Biochemist: How does a nanobody grip a helical surface where greasy aromatic rings sit among charged side chains? The target is an HTH merR-type domain-containing protein from Bacillota.

Its sequence is: MAHYSIGEFAKKTGLSISTLRYYEQEKLIYSHREENNRRYYDDSDIAWTQFIIRLKKTGMSIKNMQEYADLRYKGDSTIPQRHRLLFFQLDELHKQQTEINQHIDFLEKKIKTYLGINPN

The starting nanobody is: EVQLVESGGGVVQPGGSLRLSCAASGFTFEFYFMSWVRQAPGKGPEWVSSISGTHKATYYADSVKGRFTISRDNSKNTLYLQMNSLRPEDTALYYCAREETPSFLDVDKSSQGTLVTVSS

Predicted starting complex, target first:
Amino acid sequence: MAHYSIGEFAKKTGLSISTLRYYEQEKLIYSHREENNRRYYDDSDIAWTQFIIRLKKTGMSIKNMQEYADLRYKGDSTIPQRHRLLFFQLDELHKQQTEINQHIDFLEKKIKTYLGINPN
Amino acid sequence: EVQLVESGGGVVQPGGSLRLSCAASGFTFEFYFMSWVRQAPGKGPEWVSSISGTHKATYYADSVKGRFTISRDNSKNTLYLQMNSLRPEDTALYYCAREETPSFLDVDKSSQGTLVTVSS
Repeated sequence: MAHYSIGEFAKKTGLSISTLRYYEQEKLIYSHREENNRRYYDDSDIAWTQFIIRLKKTGMSIKNMQEYADLRYKGDSTIPQRHRLLFFQLDELHKQQTEINQHIDFLEKKIKTYLGINPN
Repeated sequence: EVQLVESGGGVVQPGGSLRLSCAASGFTFEFYFMSWVRQAPGKGPEWVSSISGTHKATYYADSVKGRFTISRDNSKNTLYLQMNSLRPEDTALYYCAREETPSFLDVDKSSQGTLVTVSS
């Protein structure tokens, strides 16, 4: 199993070192320690960090991501609670999608009026 | 304004069944987690069950698993709780609630709830 320094880990995850330190400060990710107490990361940390990046891109709040990470640290018994967090965010995204579609429909109708394609 | 109106309560013998309904208005029902909460005389509120918006993922308190079934009809803006194998300890005032966060219940203050009494 490969052990990565924070610089190697940053390169593999595509994040800046400052972003990784922020994620660690917010308890979204954790480093491991060598026998000499040096920080390292492994391949499972890459997968976890990539999941956190994806979760953040859905617009999930930092508070809800922290709760997800805390639940994950506690083990498989929390899978139902973690699923609840994901479905809550999914409902929020569906709401946003509907609102965006309504805005698009409004603008398309207005543009057609100005272009004279379909007089309204 | 959010309005939630519960119905379907009544008096039933142990082992019997009831179906509760919650009519929702004032918001886009399908975008929100919905919950049933109950309050027995002299006790605090107890979460019973939740269901996610469009994907209808369901969650139950251990005390009701296998006996109660939550469902929703998003086309009718209605939440349901099918209660089977009722026990005297299920006696309570039942409320529906719209969830504002994945960790909290937001009970409509104007809601009266619907009373379920299980007694011989």

Structural biologist: It has to cover the rings while giving any buried charges a partner. The structures and binding changes we discuss are all computed, not measured. Numbering runs sequentially along each chain, without an antibody scheme. Every residue we name from 63 to 98 is the target's, and the rest are the binder's.

Biochemist: Which way does affinity move with Phe31→Ser and Thr101→Ser together?

Structural biologist: Downward, in the prediction. Phe31 rests against the target's His94, Lys95 and Thr98, while Thr101 only grazes Phe88. The variant cannot be placed reliably on the target. Losing the ring may be responsible, but this pair doesn't separate the edits.

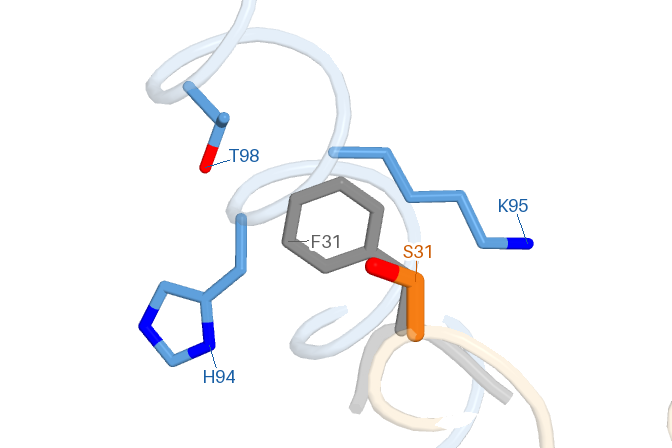
Phe31→Ser near target His94, Lys95 and Thr98, with the old side chain gray, the new one orange and target residues blue. These views use one predicted model apiece and draw its polar contacts as dashes; only those that persist from model to model count as bonds in the text.

Biochemist: Is Phe104→Pro expected to enhance or reduce affinity?

Structural biologist: Expected to do neither. Phe104 has no consistent partner, and proline settles against the target's Arg84 without evident benefit. The starting sequence remains the working design.

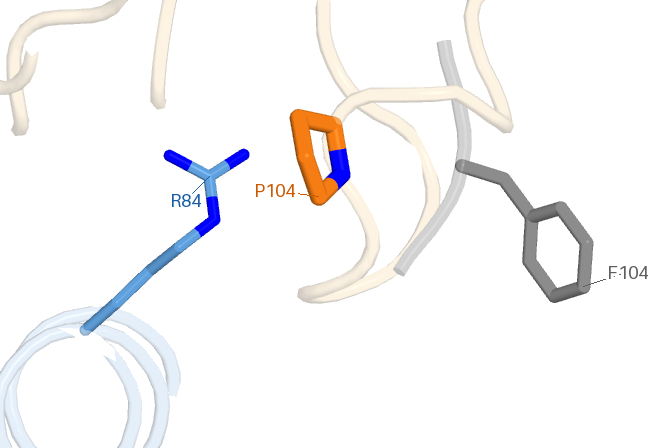
Phe104→Pro beside target Arg84, with the old binder laid onto the new pose.

Biochemist: Is binding lower or higher after Ser103→Gly?

Structural biologist: Predicted to be lower. Ser103 makes no lasting target contact and the variant's placement is uncertain, so contacts don't explain it. Glycine may make the loop too flexible.

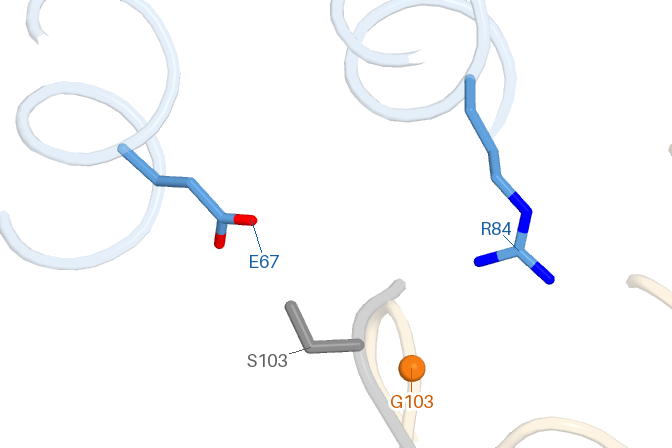
Ser103→Gly near target Glu67 and Arg84.

Biochemist: If we introduce Ser103→Arg, should the binder improve?

Structural biologist: Yes, improvement is expected, and this becomes the working design. Arginine reaches where serine cannot, forming a salt bridge with the target's Glu67 and a hydrogen bond to Asn64. It also lies against Lys63, whose like charge is apparently an affordable cost.

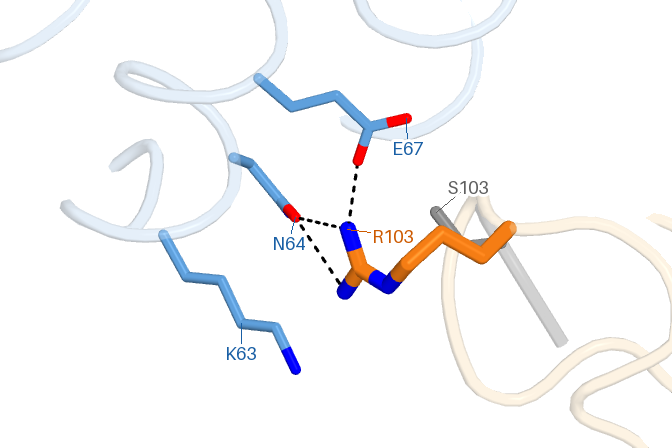
Ser103→Arg with target Lys63, Asn64 and Glu67.

Biochemist: Where does affinity go with Phe31→Asn plus Thr54→Arg?

Structural biologist: Sharply upward, as modelled, and both edits carry forward. Phe31 leans on the target's Lys95 and Thr98, whereas asparagine contacts His94 and Lys95 and hydrogen-bonds to Thr98. Position 54 trades a hydrogen bond to His94 for packing against it and a bond to Thr98.

Elsewhere, binder Tyr32 gains packing on Lys95 and Phe33 a backbone hydrogen bond to Asp91, while Ser50 loses its bond to Arg84. The new side chains plausibly suit this polar stretch of helix, though neither can be credited alone.

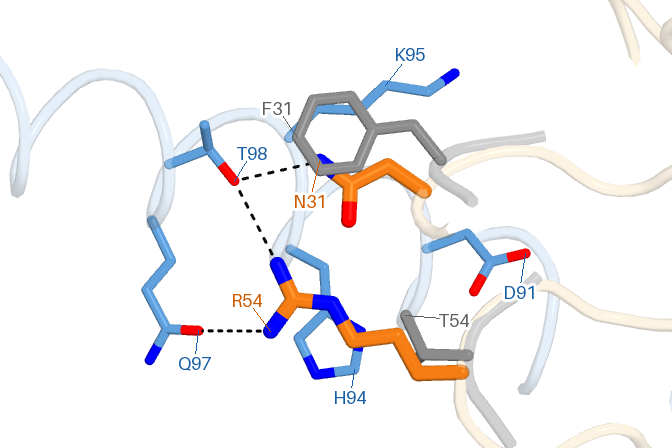
Phe31→Asn and Thr54→Arg with target Asp91, His94, Lys95 and Thr98.

Biochemist: Should Phe104→Glu enhance or reduce affinity?

Structural biologist: It is expected to reduce it greatly. In the working design, Phe104 now touches the target's Arg84. Glutamate might seem a natural partner for arginine, yet no convincing complex emerges. Perhaps the carboxylate sheds water without reaching a geometry that repays the cost.

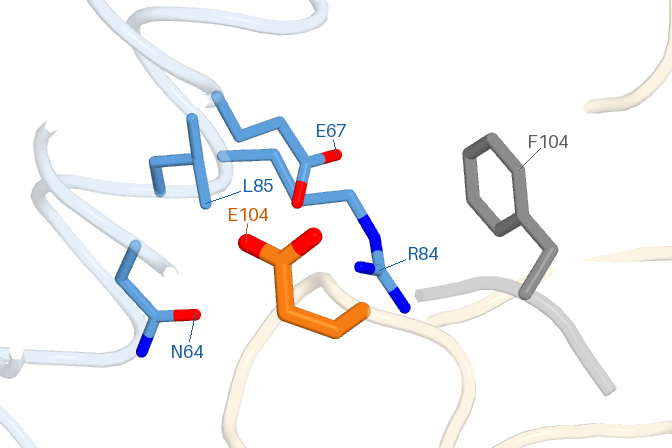
Phe104→Glu laid onto the earlier design's pose, near target Asn64, Glu67, Arg84 and Leu85.

Biochemist: Does Tyr59→His leave binding lower or higher?

Structural biologist: Much lower, by prediction. Histidine still meets the target's Arg84, as tyrosine does, but the binder shifts and its Phe33 loses contact with that arginine. The larger ring may help hold the binder's orientation.

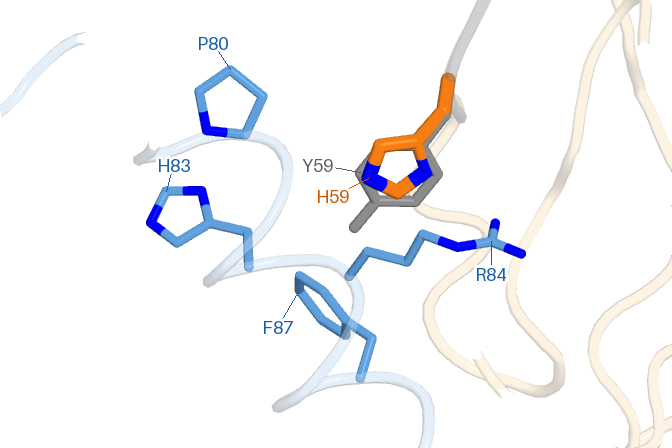
Tyr59→His with target Pro80, His83, Arg84 and Phe87.

Biochemist: Should we expect improvement from Ala57→Leu with Pro102→Tyr?

Structural biologist: No, expect a steep decline. Leucine keeps alanine's contact with the target's Phe87. Tyrosine retains proline's packing on Leu85 and Phe88 and its backbone bond to Arg84, loses Asn64, and adds packing on Glu67 and Arg84. Those contacts don't account for the drop. Crowding at either position, or losing proline's rigidity, could.

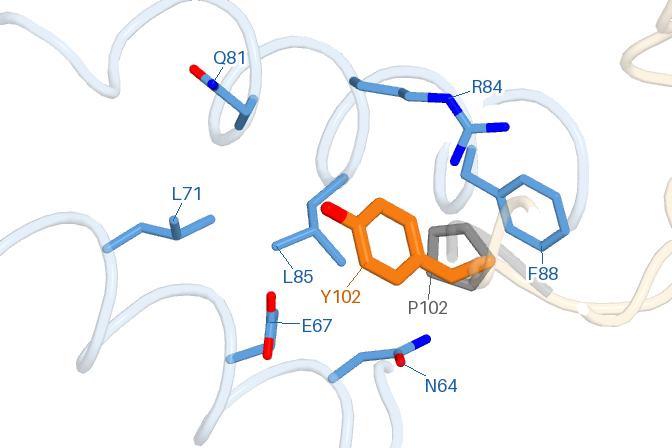
Pro102→Tyr with target Asn64, Glu67, Arg84, Leu85 and Phe88.

Biochemist: Which direction does Tyr59→Ser take affinity?

Structural biologist: Far downward in the model. Serine scarcely reaches the target's Arg84, and a regained hydrogen bond from binder Ser50 to that arginine doesn't compensate. Taken with histidine, this suggests that neither a smaller ring nor a hydroxyl alone replaces tyrosine.

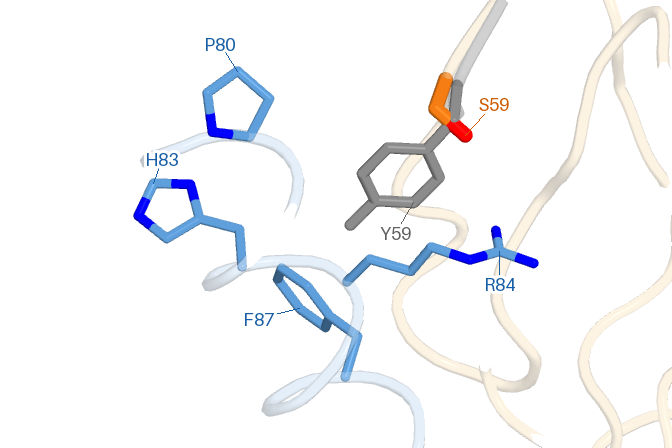
Tyr59→Ser with target Pro80, His83, Arg84 and Phe87.

Biochemist: Is Glu99→Leu likely to enhance or reduce affinity?

Structural biologist: A large reduction is expected. Binder Glu99 forms a salt bridge with the target's Arg84, and with leucine there is no dependable binding arrangement. An arginine so enclosed by the binder probably needs a countercharge.

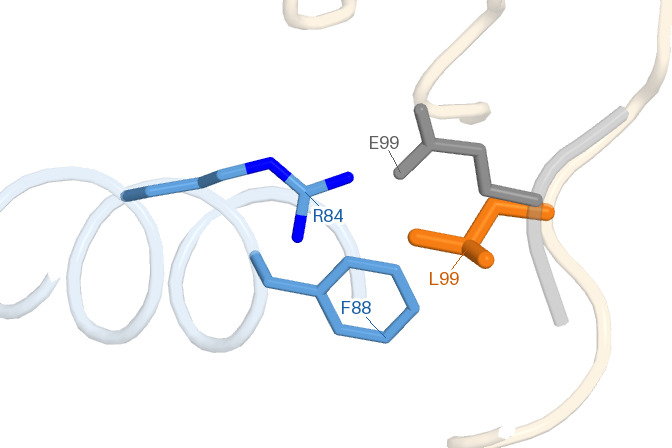
Glu99→Leu laid onto the earlier design's pose, near target Arg84 and Phe88.

Biochemist: On the present working design, is binding lower or higher after Phe104→Pro?

Structural biologist: Predicted to be higher, and the edit is kept. Both residues lie against the target's Arg84, but with proline, binder Ser50 recovers its hydrogen bond to it. Proline may steady the loop. The same edit is neutral in the starting sequence, so its value appears to depend on the intervening edits.

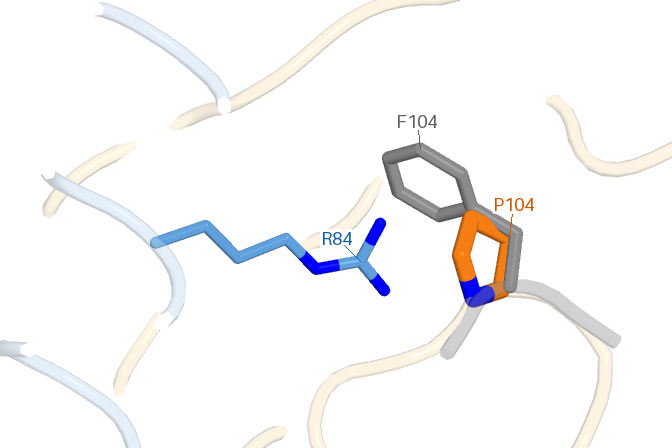
Phe104→Pro beside target Arg84.

Biochemist: Would Arg54→Ile improve the binder?

Structural biologist: No, expect a decline. Isoleucine preserves contact with the target's His94, but binder Phe33 loses its backbone bond to Asp91, and Ser52 parts from Phe87. Branching close to the backbone may disturb how the neighbouring residues sit.

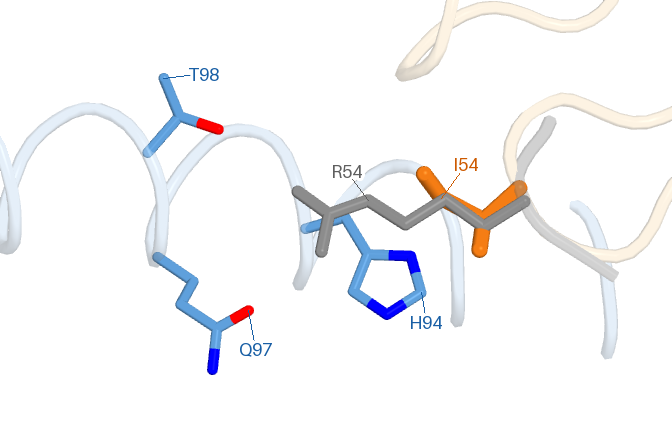
Arg54→Ile with target His94, Gln97 and Thr98.

Biochemist: How does affinity move with Ser52→Thr?

Structural biologist: Steeply downward, as computed. Either residue touches the target's Phe87, but with threonine, binder Phe33 merely rests against Asp91 and loses the backbone hydrogen bond. There may be no room for even one extra methyl group.

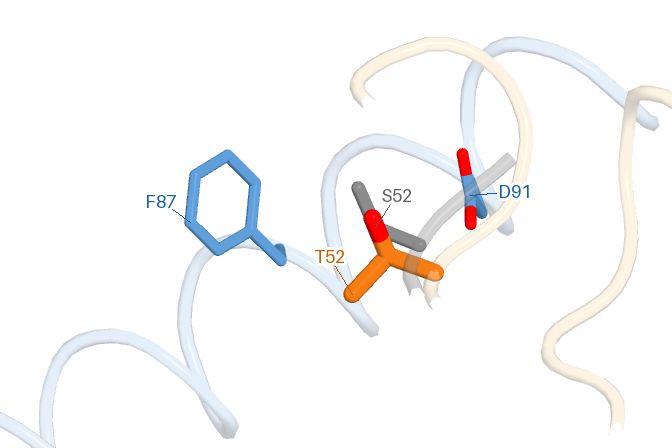
Ser52→Thr with target Phe87 and Asp91.

Biochemist: Is Thr101→Ser alone expected to be enhancing or reducing?

Structural biologist: Expected to be neither, so threonine stays. Both just brush the target's Phe88, and binder Ser52 loses its Phe87 contact without apparent cost. That points toward Phe31→Ser as the trouble in the first step, although the background differs.

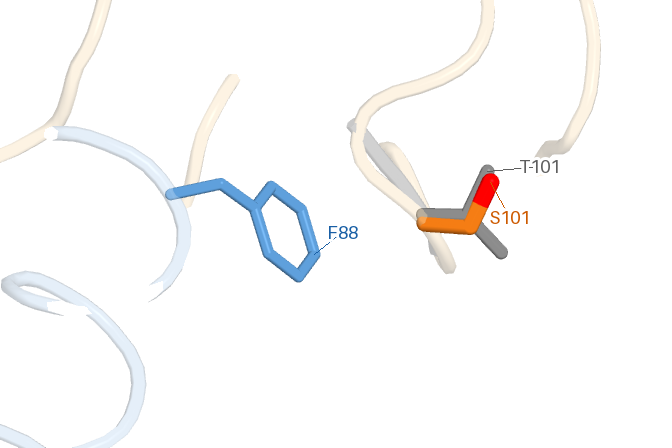
Thr101→Ser beside target Phe88.

Biochemist: Is binding lower or higher with Asn31→Gln and Arg54→Tyr?

Structural biologist: Much lower, the model predicts. Asn31 hydrogen-bonds to the target's Thr98 and the backbone of His94, whereas the longer glutamine keeps only the packing on Lys95. Tyr54 maintains contact with His94 and adds packing and a backbone bond to Asp91. Meanwhile, binder Phe33 trades its own bond to Asp91 for simple contact, and Tyr32 leaves Lys95. The amide's reach may matter, but either edit could be responsible.

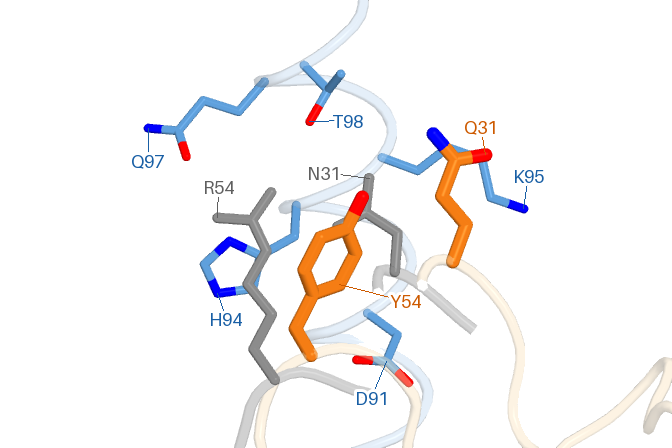
Asn31→Gln and Arg54→Tyr with target Asp91, His94, Lys95 and Thr98.

Biochemist: If we introduce Arg103→Tyr, should we expect a gain?

Structural biologist: No, a decline is expected. Tyrosine lies against the target's Glu67 but gives up the salt bridge, the hydrogen bond to Asn64 and the contact with Lys63. Bulk alone seems a poor substitute for arginine's charge and hydrogen bonding.

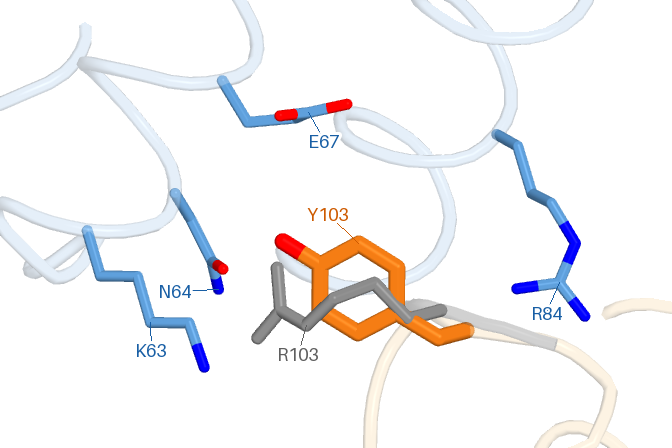
Arg103→Tyr with target Lys63, Asn64, Glu67 and Arg84.

Biochemist: Which way do Tyr32→Glu and Arg54→Thr move affinity?

Structural biologist: Far downward, by prediction. Tyr32 covers the target's Lys95 and Arg54 its His94, and the variant finds no trustworthy placement. Glutamate could in principle pair with lysine, but both replacements offer less packing surface. Their effects can't be separated here.

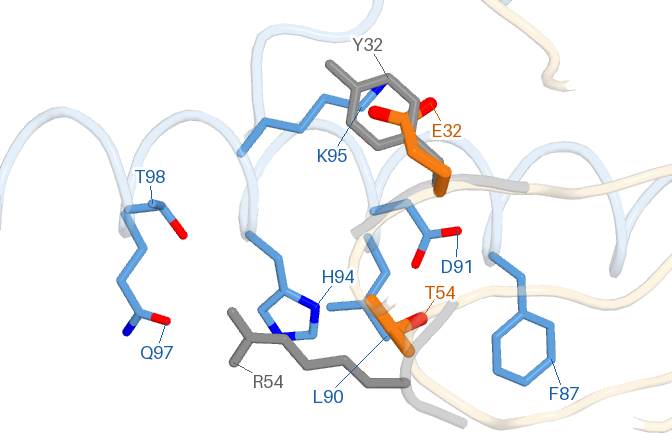
Tyr32→Glu and Arg54→Thr laid onto the earlier design's pose, near target Asp91, His94, Lys95 and Thr98.

Biochemist: Which design ranks best overall?

Structural biologist: The one carrying Phe31→Asn, Thr54→Arg, Ser103→Arg and Phe104→Pro. It is predicted to bind far better than the start, with moderate confidence in the modelled interface.

Its sequence is: EVQLVESGGGVVQPGGSLRLSCAASGFTFENYFMSWVRQAPGKGPEWVSSISGRHKATYYADSVKGRFTISRDNSKNTLYLQMNSLRPEDTALYYCAREETPRPLDVDKSSQGTLVTVSS

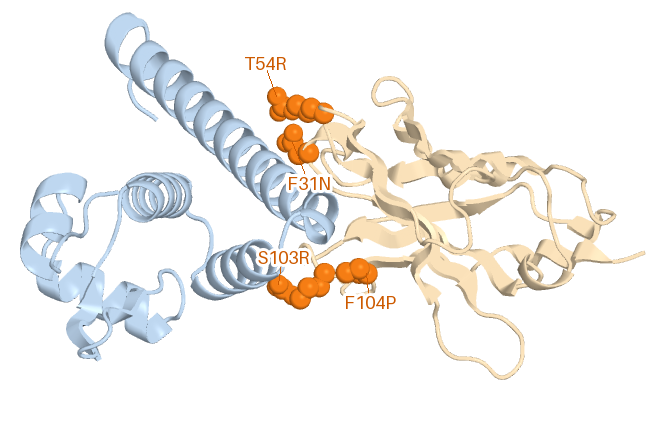
The whole final complex, with the target pale blue, the binder pale orange and side chains that differ from the start as orange spheres.

Biochemist: So what does this target want from a binder?

Structural biologist: The predictions favor surrounding the target's Arg84 with a countercharge from Glu99, aromatic packing from Phe33 and Tyr59, and a hydrogen bond from Ser50. Pro104 helps there once the other retained edits are present. The target's hydrophobic Leu85, Phe87, Phe88 and Leu90 are covered by the rings of Phe33, His55 and Pro102, together with the small Ser52 and Ala57.

At the polar edges, they favor a long cation at 103 to reach Glu67, and the pairing of Asn31 with Arg54 near His94 and Thr98, with Tyr32 against Lys95. They disfavor smaller residues at 59, an uncharged replacement at 99, glutamate at 104, glycine or tyrosine at 103, and enlarging 57 and 102 together. They also argue against threonine at 52 or isoleucine at 54, which keep their own contacts yet cost Phe33 its backbone hydrogen bond to the target's Asp91.